# Substitutions in a minibinder against a UBC core domain-containing protein

Our target is a UBC core domain-containing protein from Ascomycota.

Target sequence: MSSIRNKRLAKELKTISTQSHRGISVSAPSLEEILVVLEISDNPLYGDRYTLRMRVPAQYPIESPETQFIVTAGSPRVPLHPHVYSNGHICLDILYSGWSPVHGIMSLALSIQSMLAGNTLAQRPPDDEQYSGRVGAQSSKKTQFVFHDDTV

Starting binder: MSREEYRKIIDTVFDILEKNLPDYREALKRMRRRSLRRLSKVPRRKVRKEGEKILRELGVIIPLYL

Structure prediction before any mutation:
Amino acid sequence: MSSIRNKRLAKELKTISTQSHRGISVSAPSLEEILVVLEISDNPLYGDRYTLRMRVPAQYPIESPETQFIVTAGSPRVPLHPHVYSNGHICLDILYSGWSPVHGIMSLALSIQSMLAGNTLAQRPPDDEQYSGRVGAQSSKKTQFVFHDDTV
Amino acid sequence: MSREEYRKIIDTVFDILEKNLPDYREALKRMRRRSLRRLSKVPRRKVRKEGEKILRELGVIIPLYL
Repeated sequence: MSSIRNKRLAKELKTISTQSHRGISVSAPSLEEILVVLEISDNPLYGDRYTLRMRVPAQYPIESPETQFIVTAGSPRVPLHPHVYSNGHICLDILYSGWSPVHGIMSLALSIQSMLAGNTLAQRPPDDEQYSGRVGAQSSKKTQFVFHDDTV
Repeated sequence: MSREEYRKIIDTVFDILEKNLPDYREALKRMRRRSLRRLSKVPRRKVRKEGEKILRELGVIIPLYL
């Protein structure tokens, strides 16, 4: 029974290694931590490389990966977006209440790439300074977001 | 198939999964609550579509423990 996470990730990583997606590069230093580098080709707001860190919990794929942007030498900043906090936390329902096991590493990467690609507003969430100061280095799964999309 | 019939099938699949995946029981209980809430919220005309979607989501888990 024990390792449905590992079985699922092994299948996902094999599929990812045999299929390319424009602007998405996946590396897996371990089965518990996956790094995704995003490039956005069709939006002038996003000319950098952006790195996602996905920490894969023991209950994956029943539970979602803990996903946030991080700053690295090759990814110098967290992207400006109304749903992306300056500390790298991402306010996107597919990571939380909208998660289901049909999603995986690549589908999350594609969802976040699409979120950036479709954005025209170069700004942070309205509560960014308050949120980032309050939560510090806490896991995004332990914090409460104020979702700013009234249609949710 | 009716909302109640889908609910019964979905509950049965979750019962089986919780029994066979005890390390995942709390995560499965949360998934069950979300799934049943989704099924209860859709209008009657969308019950089949939503019920089938939930069963497909569960179908991804079953092969992993076999």

Every structure and binding outcome here is a prediction drawn from a computed model of the interface, not a measurement.

## p.Asn20Glu/p.Leu28Ile/p.Met31Ile

With p.Asn20Glu/p.Leu28Ile/p.Met31Ile, predicted affinity falls, and the mutant has no reliable placement on the target. In the parent sequence, Leu28 and Met31 of helix 2 both rest against target Ile62, and Met31 also reaches target Pro101. Binder Asn20 has no steady contact. Isoleucine keeps the hydrophobic character but branches close to the backbone, which may spoil the fit. We keep the parent.

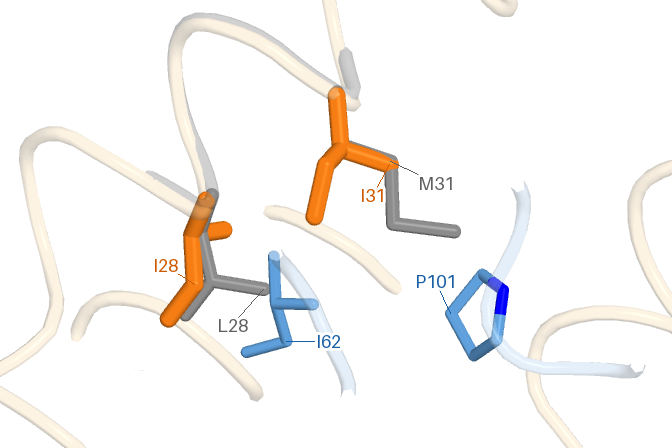
Binder p.Met31Ile and p.Leu28Ile are laid onto the parent's pose beside target Ile62 and Pro101, with old side chains gray, new ones orange and target residues blue. The close-ups each come from a single predicted structure, whose polar contacts are dashed; some don't hold up in repeat predictions, and the text doesn't count them.

## p.Tyr24Trp/p.Leu64Trp

Predicted affinity falls for p.Tyr24Trp/p.Leu64Trp. The parent's Tyr24, in a loop, lies against target Ile4, Gln59 and Ile62. Its Leu64, in helix 3, meets target Ile4, Lys7, Arg8 and Pro61, with a backbone hydrogen bond to Lys7. Tryptophan may be too bulky at either site, but the mutant's pose is too uncertain to tell us.

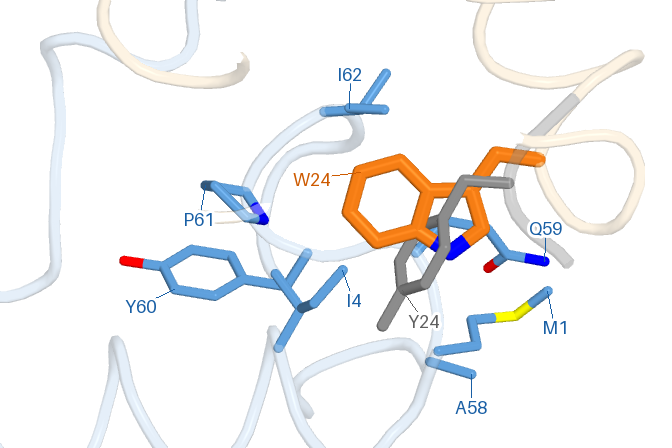
Binder p.Tyr24Trp is shown with target residues including Ile4, Gln59 and Ile62.

## p.Leu21Phe/p.Asp23Lys/p.Glu57Asp

Next is p.Leu21Phe/p.Asp23Lys/p.Glu57Asp, and predicted affinity falls, leaving no dependable pose. In the parent, loop residue Leu21 touches target Ile4, Asp23 has no regular partner, and Glu57 of helix 3 lies along target Ser100 and Val102. Notice that aspartate keeps the charge but is a carbon shorter, so lost reach is one possible cause.

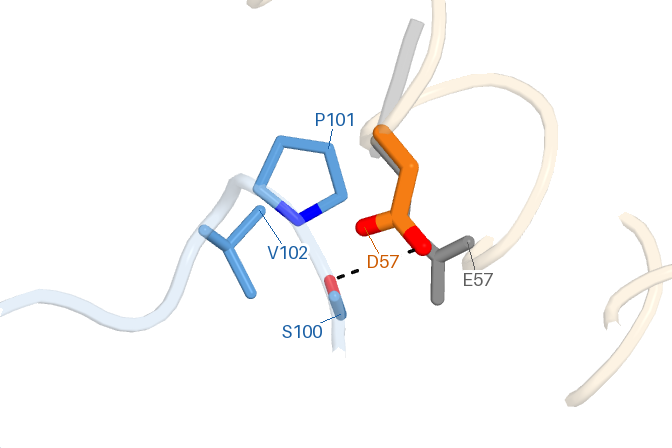
Binder p.Glu57Asp appears beside target Ser100, Pro101 and Val102.

## p.Asn20Leu/p.Met31Tyr

For p.Asn20Leu/p.Met31Tyr, predicted affinity rises sharply. Binder Tyr31 keeps methionine's contacts with target Ile62 and Pro101 and adds Ser100. Nearby, binder Arg34 gains a hydrogen bond to the backbone of target Trp99, although binder Ile61 loses touch with target Ile62.

A flat aromatic ring is a good partner for proline, which could explain the gain. Binder Leu20 makes no steady contact, but leucine favors a helix more than asparagine does and may help helix 1. We carry both forward as the new parent sequence.

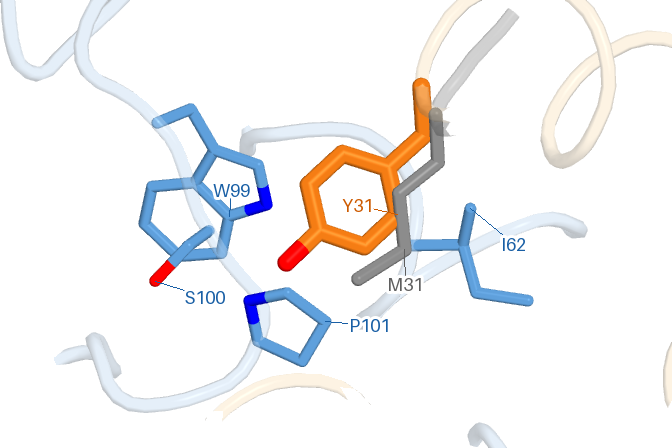
Binder p.Met31Tyr is shown with target Ile62, Trp99, Ser100 and Pro101.

## p.Arg30Lys/p.Tyr31Arg/p.Arg34Ser

Predicted affinity falls steeply with p.Arg30Lys/p.Tyr31Arg/p.Arg34Ser, and no convincing complex emerges. Along helix 2 of the parent, Arg30 forms a salt bridge with target Glu63, Tyr31 covers target Ile62, Ser100 and Pro101, and Arg34 engages target Ser97 and the Trp99 backbone. Arginine at 31 brings charge to a largely nonpolar patch, while serine at 34 is probably too short to reach.

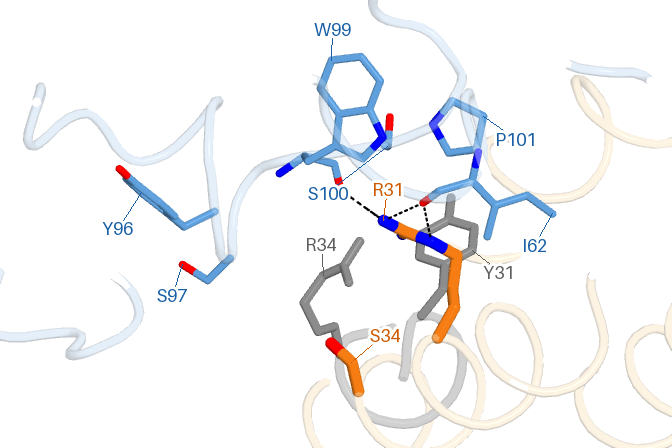
Binder p.Tyr31Arg and p.Arg34Ser appear with target Ile62, Ser97, Trp99, Ser100 and Pro101.

## p.Glu57Asn/p.Ile61Val/p.Leu64Ile

The mutant p.Glu57Asn/p.Ile61Val/p.Leu64Ile shows a large fall in predicted affinity and cannot be placed with confidence. On helix 3 of the parent, Glu57 meets target Ser100 and Val102, Ile61 meets target Pro101, and Leu64 meets target Ile4, Arg8 and Pro61. Shortening or rebranching these side chains looks conservative, yet together the substitutions may loosen the whole face.

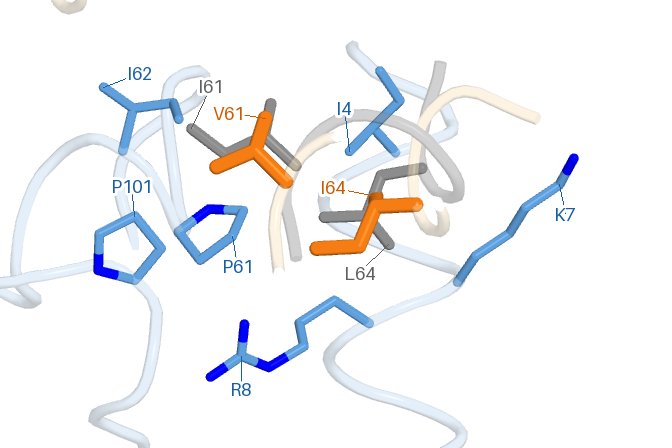
Binder p.Leu64Ile and p.Ile61Val are drawn with target Ile4, Lys7, Arg8, Pro61, Ile62 and Pro101.

## p.Leu28Arg/p.Glu57Pro/p.Tyr65Thr

When we introduce p.Leu28Arg/p.Glu57Pro/p.Tyr65Thr, predicted affinity falls a long way, and the pose is unresolved. Arginine puts a charge where binder Leu28 meets the hydrophobic target Ile62. Proline, which cannot donate a backbone hydrogen bond, may distort helix 3 beside target Ser100 and Val102. The parent's Tyr65 only brushes target Ile4 and Lys7, making it a less obvious suspect.

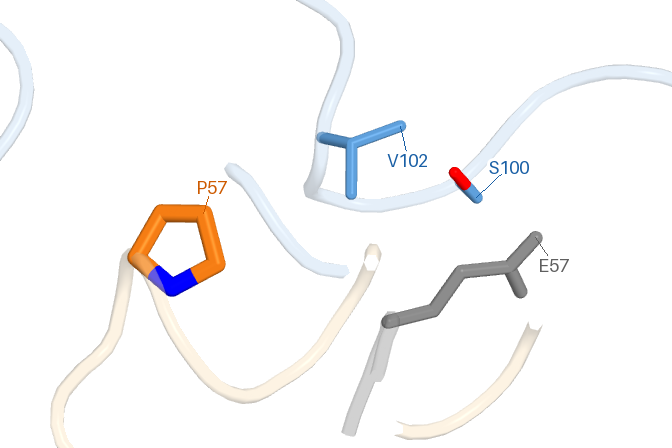
Binder p.Glu57Pro is superimposed on the parent's pose near target Ser100 and Val102.

## p.Arg30Met/p.Tyr31Glu

A steep fall in predicted affinity follows p.Arg30Met/p.Tyr31Glu, with no trustworthy pose. Methionine cannot make the salt bridge from binder position 30 to target Glu63. The likelier problem is binder position 31, where a carboxylate replaces the ring against target Ile62 and Pro101, and burying it would cost favorable interactions with water.

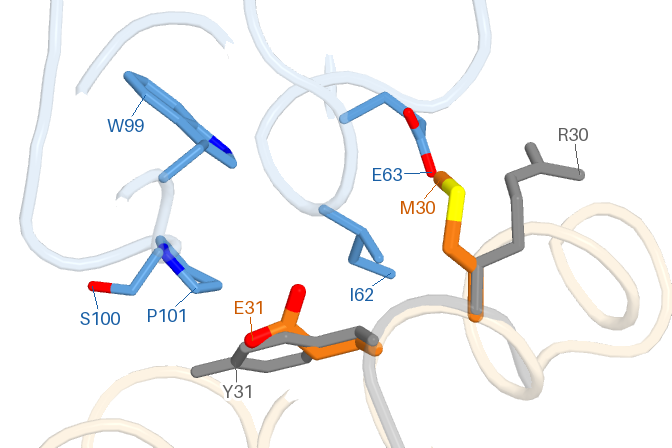
Binder p.Tyr31Glu and p.Arg30Met are overlaid on the parent's pose with target Ile62, Glu63, Ser100 and Pro101.

## p.Arg34Lys/p.Ile61Gln/p.Leu64Met

With p.Arg34Lys/p.Ile61Gln/p.Leu64Met, predicted affinity falls heavily, and the binder's position becomes uncertain. Lysine lacks the broad guanidinium group of binder Arg34 and may not reproduce its bond to the target Trp99 backbone. Glutamine replaces the nonpolar binder Ile61 against target Pro101, and methionine offers target Ile4 and Arg8 a more flexible neighbor. We cannot separate these effects.

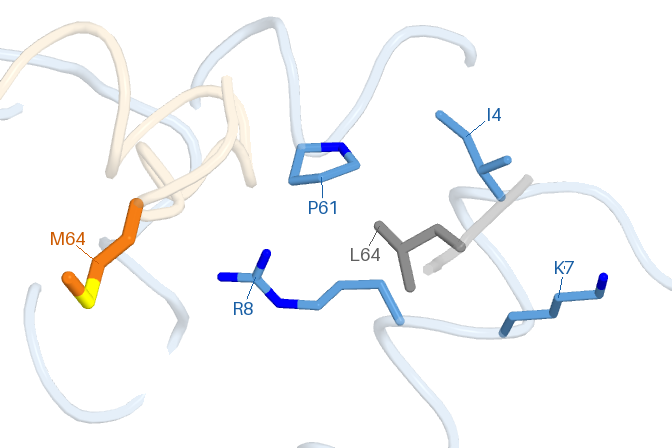
Binder p.Leu64Met is laid onto the parent's pose beside target Ile4, Lys7, Arg8 and Pro61.

## p.Glu57Leu/p.Val60Ile

Predicted affinity falls markedly for p.Glu57Leu/p.Val60Ile, which finds no secure pose. The parent's Glu57 and Val60 flank target Val102, also touching target Ser100 and Pro101, respectively. You might expect more hydrophobic surface to help. Perhaps isoleucine crowds the site, or glutamate's polar tip suits the serine beside it.

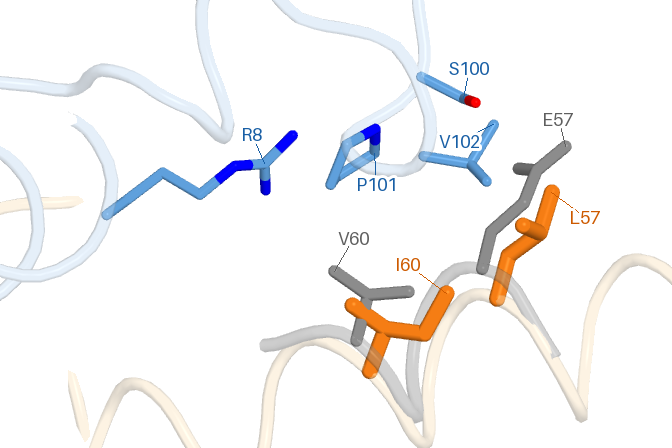
Binder p.Glu57Leu and p.Val60Ile are shown with target Arg8, Ser100, Pro101 and Val102.

## p.Arg30Lys/p.Leu64Lys/p.Tyr65His

For p.Arg30Lys/p.Leu64Lys/p.Tyr65His, the fall in predicted affinity is large, and no reliable arrangement appears. Binder Lys30 could still pair with target Glu63, and the outgoing Tyr65 has only glancing contacts. But binder Lys64 brings positive charge to where leucine sits beside target Lys7 and Arg8, so repulsion is a reasonable inference.

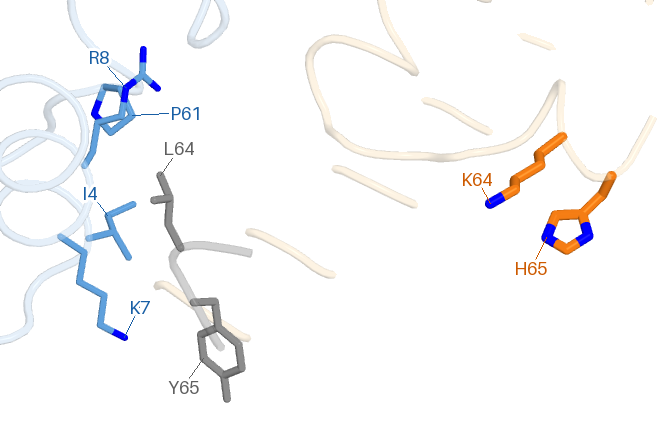
Binder p.Leu64Lys and p.Tyr65His are overlaid on the parent's pose near target Ile4, Lys7, Arg8 and Pro61.

## p.Lys46Tyr/p.Pro63Glu/p.Leu64Asp

With p.Lys46Tyr/p.Pro63Glu/p.Leu64Asp, predicted affinity rises substantially. Binder Asp64 still touches target Ile4 and Arg8 and now forms a salt bridge with Arg8, giving up the Pro61 contact and the backbone bond to Lys7. Elsewhere, binder Tyr24 reaches target Ser2, binder Ala27 gains a backbone hydrogen bond to target Gln59, and binder Ile61 recovers its contact with target Ile62.

Charge complementarity would explain why aspartate appears to suit this basic helix of the target. Still, although binder positions 46 and 63 have no steady contacts before or after, they may contribute; removing proline could regularize helix 3. All three substitutions enter the parent sequence.

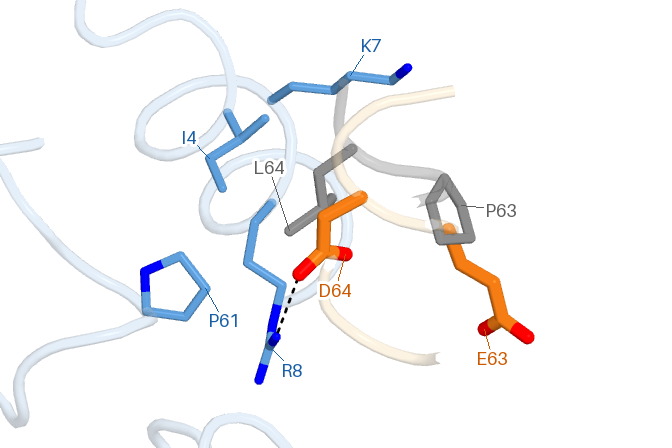
Binder p.Leu64Asp and p.Pro63Glu appear with target Ile4, Lys7, Arg8 and Pro61.

## p.Glu26Met/p.Arg30Asp/p.Tyr31Phe

Predicted affinity rises with p.Glu26Met/p.Arg30Asp/p.Tyr31Phe. Binder Met26 only grazes target Gln59, as glutamate does. Binder Asp30 has no steady contact, so the salt bridge to target Glu63 is gone and appears dispensable. Binder Phe31 stays on target Ser100 and Pro101 but leaves Ile62, suggesting that the ring matters more than the hydroxyl.

Meanwhile, binder Tyr24 gains a hydrogen bond to the target Ile4 backbone, and binder Asp23 loses a backbone bond to target Gln59. These exchanges do not clearly explain the gain. This mutant becomes the parent.

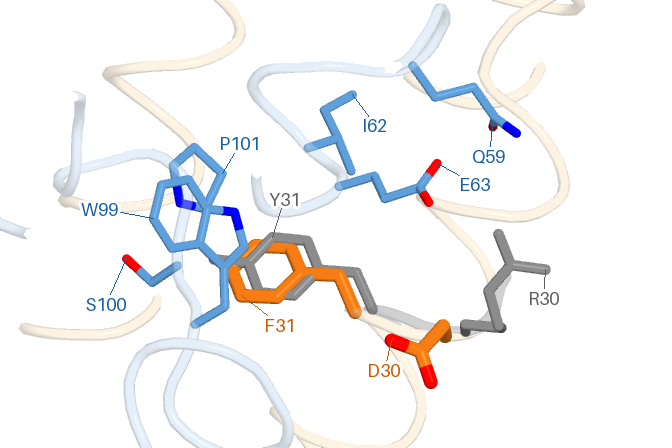
Binder p.Tyr31Phe and p.Arg30Asp are drawn with target Ile62, Glu63, Ser100 and Pro101.

## p.Ala27Val/p.Arg34Asn/p.Tyr65Gln

The combination p.Ala27Val/p.Arg34Asn/p.Tyr65Gln makes predicted affinity fall sharply. Binder Val27 still touches target Gln59 and Ile62 but lacks alanine's backbone bond to Gln59. Binder Asn34 loses arginine's hold on the backbone of target Ser97 and Trp99. Binder Gln65 trades contact with target Ile4 for a backbone bond to Lys7.

Binder Tyr24 also loses its bonds to the backbone of target Ile4 and Arg5, and binder Phe31 leaves target Ser100. New hydrogen bonds, from binder Asp23 to target Gln59 and binder Glu57 to target Ser100, apparently do not compensate.

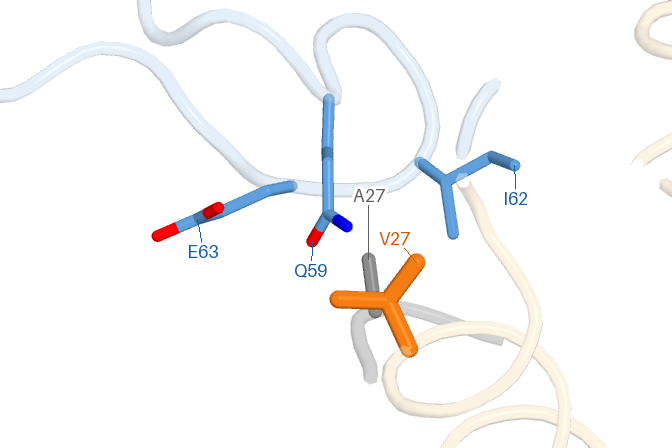
Binder p.Ala27Val is shown beside target Gln59, Ile62 and Glu63.

## p.Arg25Tyr/p.Ala27Gly/p.Phe31His

Predicted affinity falls far below the parent's with p.Arg25Tyr/p.Ala27Gly/p.Phe31His, and the pose is indeterminate. The parent's Arg25 hardly reaches target Gln59. Glycine removes the methyl group that binder Ala27 presents to target Gln59 and Ile62, and may weaken helix 2. Histidine keeps a ring at binder position 31, but a smaller, more polar one that may suit target Pro101 less well.

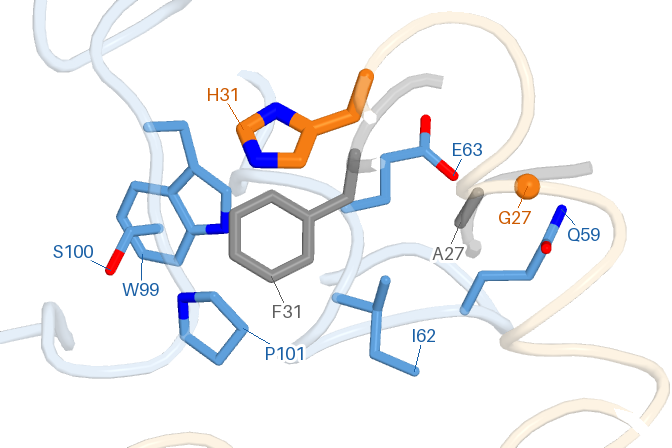
Binder p.Phe31His and p.Ala27Gly are superimposed on the parent's pose with target Gln59, Ile62, Ser100 and Pro101.

## p.Asp23His/p.Tyr24Phe/p.Arg25Ala

For p.Asp23His/p.Tyr24Phe/p.Arg25Ala, predicted affinity falls considerably. Binder positions 23 and 25 just skim target Gln59, before and after. Binder Phe24 keeps the ring's contacts with target Ile4, Gln59 and Ile62, but the hydrogen bonds to the backbone of Ile4 and Arg5 disappear. Binder Asp64 also slips off target Ile4. The missing hydroxyl is the likeliest cause, though it is not tested alone.

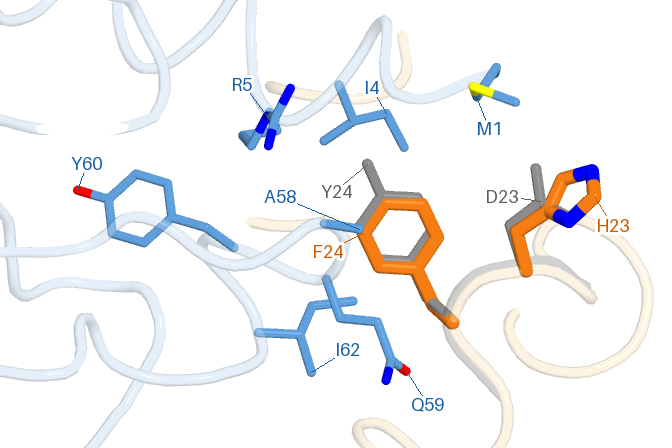
Binder p.Tyr24Phe and p.Asp23His appear with target residues including Ile4, Arg5, Gln59 and Ile62.

## p.Ile9Lys/p.Leu21Ile/p.Pro22Glu

With p.Ile9Lys/p.Leu21Ile/p.Pro22Glu, predicted affinity falls steeply, and no credible pose remains. The parent's Ile9 and Pro22 have no steady target contacts, and its Leu21 only brushes target Ile4 and Ile62, so contacts explain little. The substitutions may instead disturb helix 1 or the loop that carries binder Tyr24.

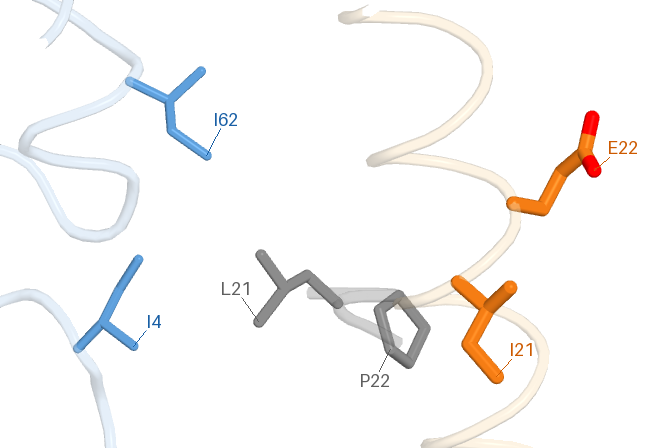
Binder p.Leu21Ile and p.Pro22Glu are laid onto the parent's pose near target Ile4 and Ile62.

## The resulting design and what the predictions favor

The best design is the mutant from p.Glu26Met/p.Arg30Asp/p.Tyr31Phe. Relative to the start, it carries p.Asn20Leu/p.Glu26Met/p.Arg30Asp/p.Met31Phe/p.Lys46Tyr/p.Pro63Glu/p.Leu64Asp, with a confidently modeled interface and much higher predicted affinity.

Final binder: MSREEYRKIIDTVFDILEKLLPDYRMALKDFRRRSLRRLSKVPRRYVRKEGEKILRELGVIIEDYL

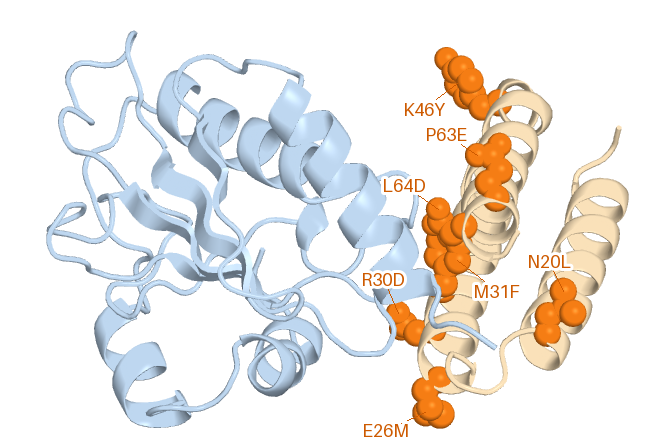
The final complex shows the target in pale blue and the binder in pale orange, with side chains that differ from the start as orange spheres.

So what does this target want? Because the substitutions come in groups, each preference is an inference. At the target's first helix, the predictions favor binder Asp64 paired with Arg8, and binder Tyr24 bonding to the backbone of Ile4 and Arg5. Around target Gln59 and Ile62, they favor a small Ala27 and a hydrophobic Leu28 on the binder.

Along the target loop from Ser97 to Val102, they favor phenylalanine or tyrosine at binder position 31 and a long, hydrogen-bonding Arg34. Binder Glu57, Val60 and Ile61 complete that contact, and every mutant altering them loses predicted affinity. The salt bridge to target Glu63 appears optional.

The predictions argue against charged side chains or histidine at binder position 31, positive charge or great bulk at 64, shortening Arg34, and removing the hydroxyl of Tyr24.